A lysine on one of the target's helices stood at the centre of the site, met in the starting model by both aromatic rings and carboxylates from the binder. The target was a bacterial transcriptional regulator of the ArsR family, and the binder was a nanobody. All complexes described here were modelled, and every binding outcome is a prediction drawn from them, not a measurement.

Target sequence: MLKDYEIERLSYLFKILGDPTRIKILSILDKKELCVNDIADKLNISVSAVSHQLNNLKVAKLVKSRRDGKNIYYTLDDDHVEKLFENALEHIRHG

Starting nanobody: QVQLVESGGGLVQAGGSLRLSCGASGTISNIFDMGWYRQASGKQRELVASIFDNGLEVYADSVKGRFTISRDNAKNTVYLQMNSLKPEDTAVYYCKADILRGRRSSSYWGQGTQVTVSS

This is the structural model for those sequences.
Amino acid sequence: MLKDYEIERLSYLFKILGDPTRIKILSILDKKELCVNDIADKLNISVSAVSHQLNNLKVAKLVKSRRDGKNIYYTLDDDHVEKLFENALEHIRHG
Amino acid sequence: QVQLVESGGGLVQAGGSLRLSCGASGTISNIFDMGWYRQASGKQRELVASIFDNGLEVYADSVKGRFTISRDNAKNTVYLQMNSLKPEDTAVYYCKADILRGRRSSSYWGQGTQVTVSS
Repeated sequence: MLKDYEIERLSYLFKILGDPTRIKILSILDKKELCVNDIADKLNISVSAVSHQLNNLKVAKLVKSRRDGKNIYYTLDDDHVEKLFENALEHIRHG
Repeated sequence: QVQLVESGGGLVQAGGSLRLSCGASGTISNIFDMGWYRQASGKQRELVASIFDNGLEVYADSVKGRFTISRDNAKNTVYLQMNSLKPEDTAVYYCKADILRGRRSSSYWGQGTQVTVSS
């Protein structure tokens, strides 16, 4: 049975996903790990913009981070996020 | 163990077109992204365009609408179609490929090809 708080959390999740820049960040993190500078370089956007977007994604539990020496690396939060992105992409390509 | 070979550079008049090619060879697993950077005399190397394994394309603002990147996965080759060329596009163009090893990648660079746009 779908609970009211689950409806709110799903609504928030899809609202966060409804941004082209956040979609691009998620797409390059699919099965990969990158630090902020790598993401900024690859997407040709500022480091501050990437950091801001990663924070939004992290709060939404779409990405997670780990420290490795002086760098912080980001990945998709879990396999469900990876599958969510891949399934959504497959769906729109059918269409 | 990975080599990138660029071709297609040269001299062209302003308003003209060129098509750059870059083929990757050697021990190649999964190419995360391939693309083009350029360096004009006395300037820092800058991204021109790149294309990812998922098809995402990224362009510098200065080339949007004029340059088109494409990728032939069967040949591990990337192409840059450069239309409506301007003297400001004059630079050495370098191919770059990031190749995945697990969840991380290593970068490889070509030797560069000169593009000169005369007015």

Numbering runs sequentially along each chain, not by an antibody scheme. The central lysine, target Lys42, lay against binder Phe32 and Phe52 and formed salt bridges with binder Asp33 and Asp98. Nearby, the target offered Lys32, hydrophobic Ile28, Leu34 and Leu43, and acidic Glu33, Asp41 and Asp68.

Step 1 made p.Ile99Thr in CDR3, and the variant's predicted affinity for the target increased. Neither side chain touched the target consistently, so the benefit was probably indirect. Binder Leu100 gained packing on target Leu34, and binder Arg103 replaced Arg104 as the salt-bridge partner of target Glu33. The variant became the incumbent, the design on which further changes were made.

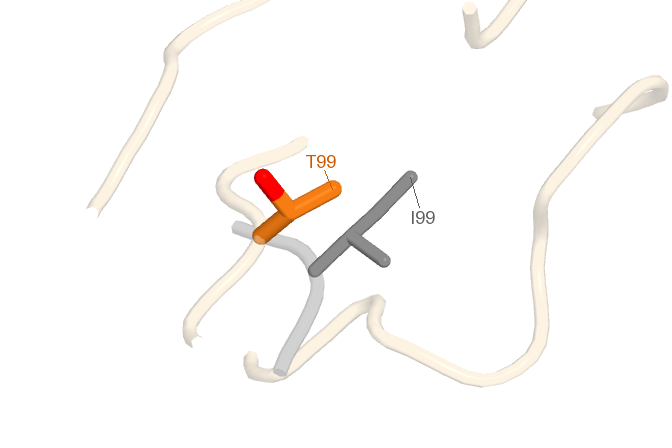
The p.Ile99Thr change, with the old side chain gray and the new one orange; target residues, blue in close-ups, are too distant to appear. The close-ups each come from a single predicted structure, whose polar contacts are dashed; some don't hold up in repeat predictions, and the text doesn't count them.

Step 2 combined p.Asn54Gln, p.Val58Asn and p.Arg103Val, which together were predicted to disfavor binding strongly. In the incumbent, these positions supplied hydrogen bonding to target Ser27, packing on target Leu43, and salt bridges to target Glu33 and Asp68. The variant could not be placed reliably, so the loss of those interactions is only a plausible explanation.

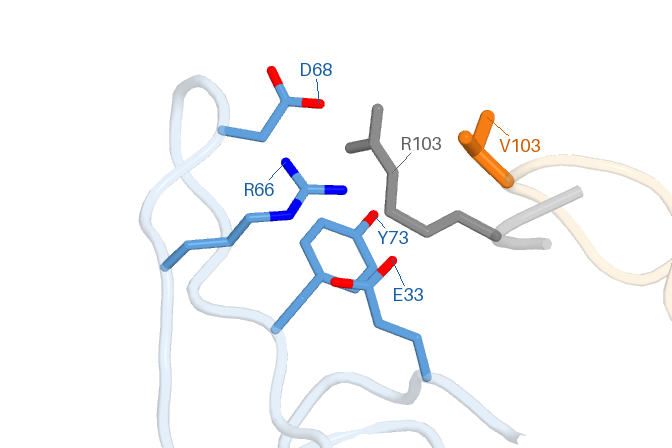
The p.Arg103Val change, overlaid on the incumbent's pose, with target Glu33, Arg66, Asp68 and Tyr73.

In step 3, after p.Leu56Tyr, p.Val58Phe and p.Tyr59Gln in CDR2, modelled binding was greatly reduced. The nanobody sat differently: position 56 left target Lys24, and position 58 moved from target Leu43 to Ile28 and Lys42. The larger rings may not have fitted the original arrangement.

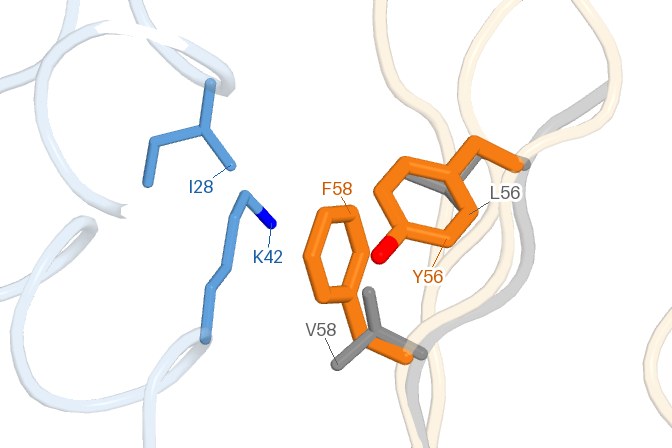
The p.Val58Phe and p.Leu56Tyr changes with target Ile28 and Lys42, the old binder overlaid on the variant's pose.

Step 4, p.Leu100Glu in CDR3, was a large predicted setback. The leucine had rested against target Lys32 and Leu34; the glutamate formed a salt bridge with Lys32 but gave up Leu34. An exposed charge pair apparently could not replace the hydrophobic packing.

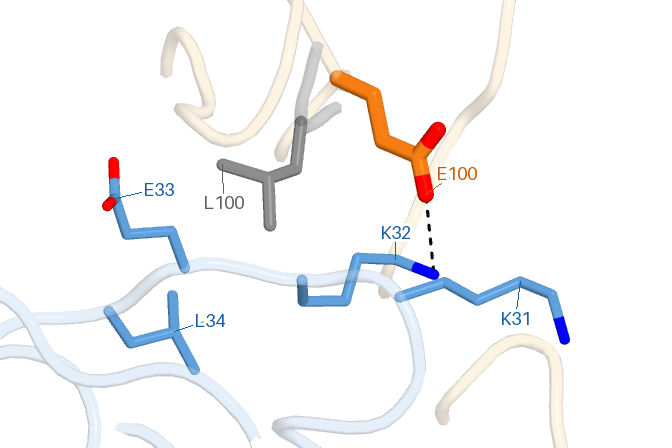
The p.Leu100Glu change with target Lys31, Lys32, Glu33 and Leu34.

Step 5 joined p.Asp53Ile, p.Leu100Tyr and p.Gly102Pro, and computed affinity decreased sharply. The tyrosine kept the leucine's packing and added a hydrogen bond to target Lys42. However, binder position 53 lost its salt bridge to target Lys32, and binder Phe32 came away from target Ile28, Leu34 and Lys42. No single change could be blamed.

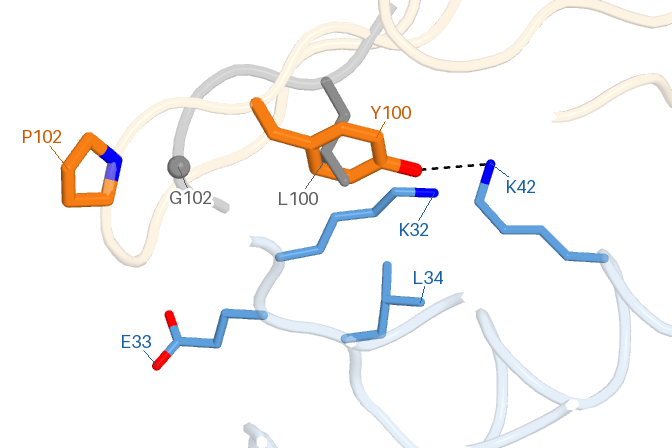
The p.Leu100Tyr and p.Gly102Pro changes with target Lys32, Glu33, Leu34 and Lys42.

Taken together in step 6, p.Phe32Leu, p.Asp33Glu and p.Val58Ala appeared to disfavor modelled binding heavily. No dependable complex emerged. The changes removed the CDR1 ring spanning target Ile28, Lys32, Leu34 and Lys42, lengthened an acid paired with Lys42, and trimmed the side chain against target Leu43. Lost hydrophobic bulk may have contributed.

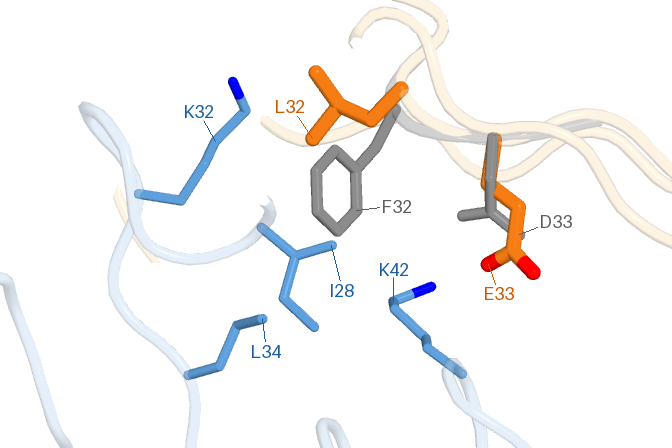
The p.Phe32Leu and p.Asp33Glu changes, overlaid on the incumbent's pose, with target Ile28, Lys32, Leu34 and Lys42.

In step 7, predicted binding after p.Asp53Gly in CDR2 was much reduced. The salt bridge to target Lys32 disappeared, and binder Phe32 and Phe52 both lost hydrophobic contacts. That spread suggests position 53 influenced how the surrounding residues were seated.

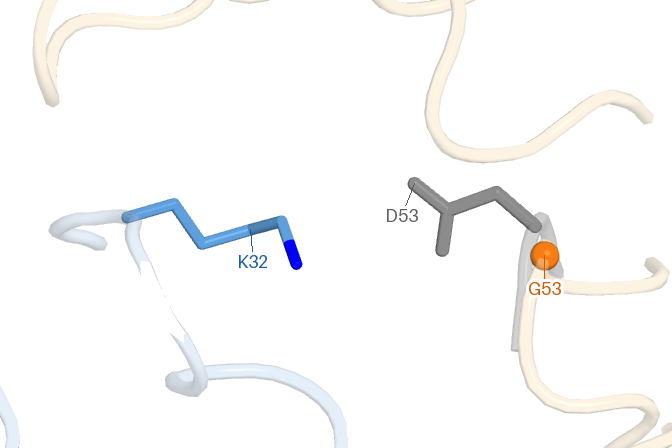
The p.Asp53Gly change with target Lys32.

Step 8, p.Asp98Asn in CDR3, amounted to a predicted setback. The aspartate had formed a salt bridge with target Lys42, which the asparagine only grazed. Because the two side chains are similar in size, the missing charge was the likely cause.

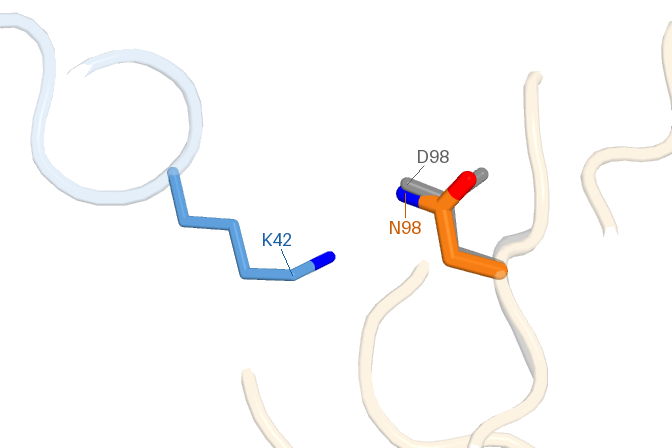
The p.Asp98Asn change with target Lys42.

Step 9 paired p.Asn54Glu with p.Arg103Asp, and expected affinity fell steeply. The variant's placement was too uncertain to read contacts from. An aspartate at binder position 103 might repel target Glu33 and Asp68, the arginine's former partners, though replacing the asparagine bonded to target Ser27 could also have mattered.

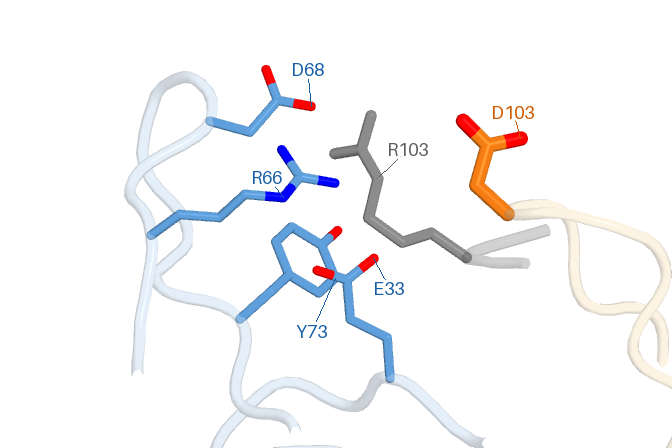
The p.Arg103Asp change, overlaid on the incumbent's pose, with target Glu33, Arg66, Asp68 and Tyr73.

In step 10, p.Phe32Trp and p.Asp33Phe in CDR1 were jointly predicted to favor binding. The tryptophan covered target Lys32, Leu34 and Lys42, and the phenylalanine traded a salt bridge to Lys42 for packing against it. Lysine's long hydrocarbon stem can suit aromatic rings, which may explain the gain. Binder Tyr37 and Lys96 also engaged target Asp41, while binder Asp53 lost its salt bridge. Both changes entered the incumbent.

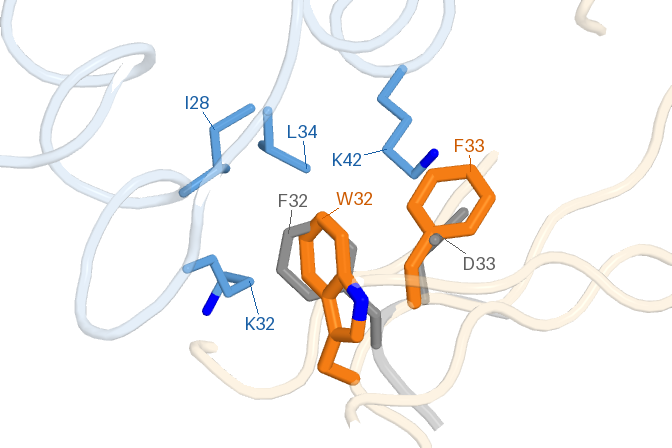
The p.Phe32Trp and p.Asp33Phe changes with target Ile28, Lys32, Leu34 and Lys42.

In step 11, computed binding after p.Asp53His was sharply reduced. The aspartate by then had no lasting contact, whereas the histidine hydrogen-bonded to target Asp30. Elsewhere, binder Lys96 lost its salt bridge to target Asp41 and binder Asp98 its packing on target Lys42, perhaps outweighing the new bond.

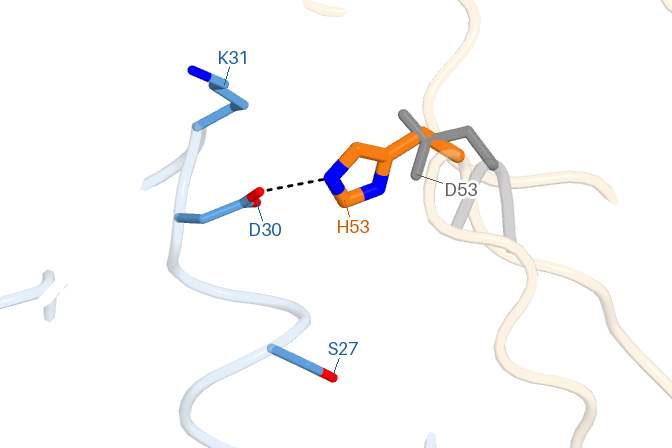
The p.Asp53His change with target Ser27, Asp30 and Lys31.

Step 12, p.Gly102Asp in CDR3, was predicted to be a roughly neutral change. The glycine had only brushed target Lys31, and the aspartate found no stable partner. The incumbent was retained.

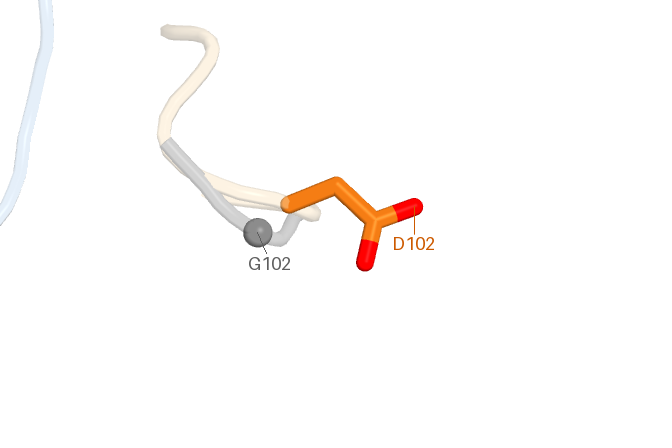
The p.Gly102Asp change, with no target residue near enough to draw.

Step 13 made p.Phe33Leu, p.Leu56Pro and p.Ser105Thr, and predicted affinity decreased greatly. Binder Leu33 still met target Lys42, and binder Thr105 settled against target Leu34. The proline, however, lost contact with target Lys24, and binder Phe52 left target Lys42 and Leu43. Proline may have distorted CDR2, but its effect was not isolated.

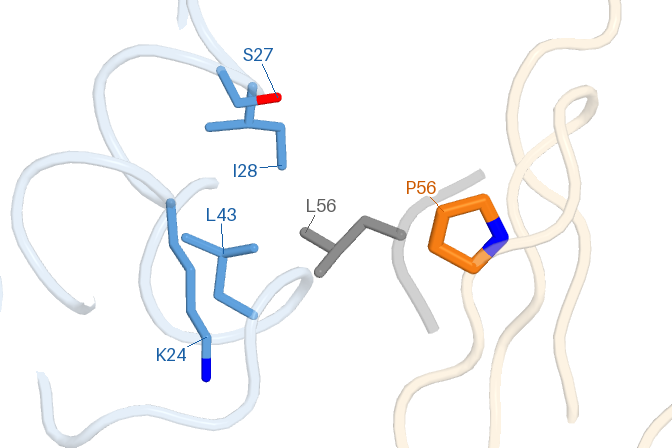
The p.Leu56Pro change with target Lys24, Ser27, Ile28 and Leu43.

Taken together in step 14, p.Phe33Asp and p.Arg103Pro appeared to disfavor computed binding strongly. The aspartate restored a salt bridge to target Lys42 at the cost of the ring. The proline, which has no backbone NH, lost the arginine's main-chain hydrogen bond with target Glu33, along with its packing on target Lys31 and Lys32.

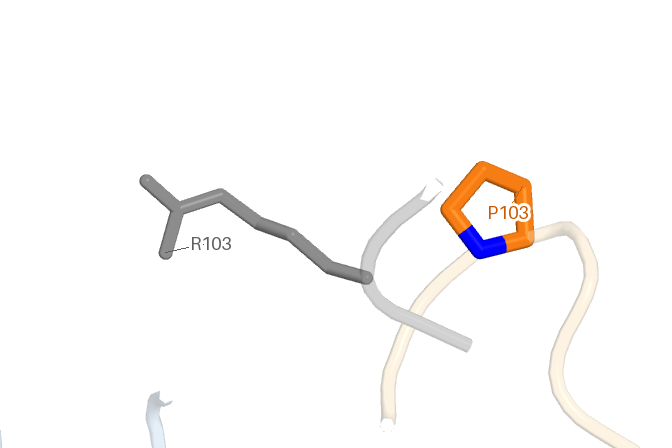
The p.Arg103Pro change, the old binder overlaid on the variant's pose, with no target residue near enough to draw.

In step 15, after p.Asp53His, p.Gly102Asp and p.Ser107Asp, predicted binding improved. All three positions had made little or no contact. Now binder His53 leaned on target Lys31, binder Asp102 made a backbone hydrogen bond with target Lys32, and binder Asp107 formed a salt bridge with target Lys42, despite lying near target Asp41. Alone, the first change had been harmful and the second neutral, so either Asp107 or the combination was probably responsible. All three were carried forward.

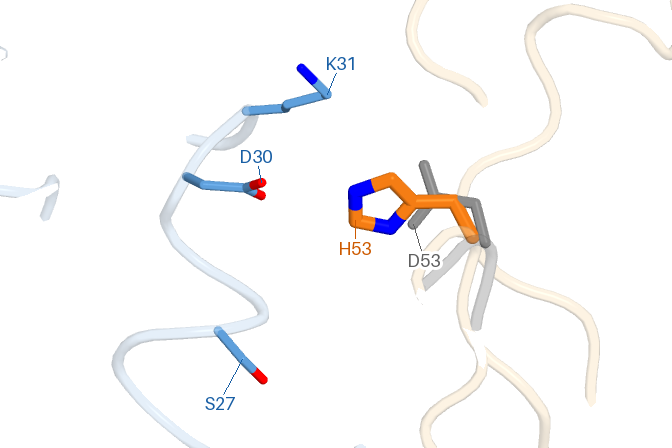
The p.Asp53His change with target Ser27, Asp30 and Lys31.

Step 16 applied p.Phe33Asp and p.Arg103Pro to the new incumbent, and the prediction was a large setback. The aspartate again paired with target Lys42, but the proline only skimmed target Glu33, and binder Trp32 lost its packing on target Leu34 and Lys42. The effects of the two changes could not be separated.

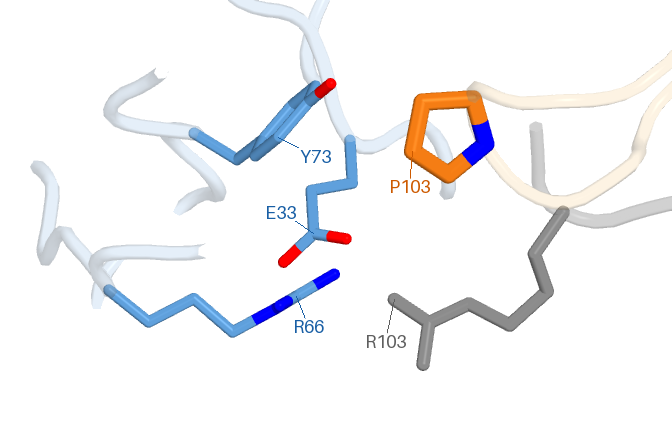
The p.Arg103Pro change with target Glu33, Arg66 and Tyr73, the old binder overlaid on the variant's pose.

The best design was the incumbent from step 15, carrying p.Phe32Trp, p.Asp33Phe, p.Asp53His, p.Ile99Thr, p.Gly102Asp and p.Ser107Asp. It was predicted to bind far better than the start, with a confidently modelled interface.

Final nanobody: QVQLVESGGGLVQAGGSLRLSCGASGTISNIWFMGWYRQASGKQRELVASIFHNGLEVYADSVKGRFTISRDNAKNTVYLQMNSLKPEDTAVYYCKADTLRDRRSSDYWGQGTQVTVSS

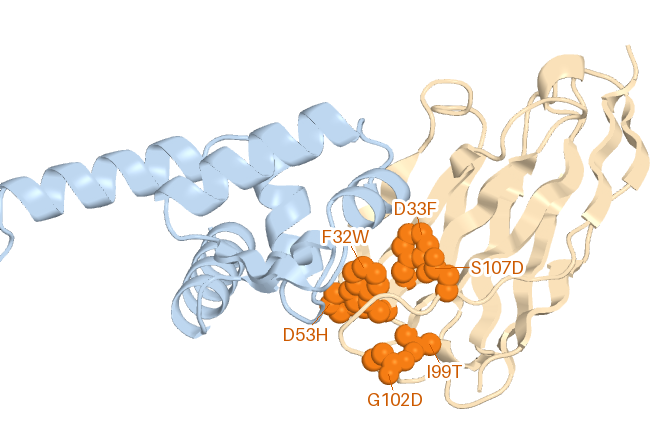
The whole final complex, with the target pale blue, the binder pale orange and side chains that differ from the start as orange spheres.

The predictions favored a binder that surrounded target Lys42 and Lys32 with both rings and acids: aromatics at binder positions 32, 33 and 52, an aspartate at 98, and possibly another at 107. The best design also kept hydrophobic Leu56, Val58 and Leu100, Asn54 for hydrogen bonding to target Ser27, and Tyr37 and Lys96 facing target Asp41. Its CDR3 carried Thr99 and met the target's acidic patch through the Arg103 backbone at Glu33 and the Arg104 side chain at Glu33 and Asp68.

The predictions argued against neutralizing binder Asp98, placing glutamate at 100, or putting glycine or histidine at 53 as a lone change. Less certainly, since these came only in combinations, they disfavored shrinking the rings at 32 and 33, altering Asn54, Leu56 or Val58, and replacing Arg103 with valine, aspartate or proline.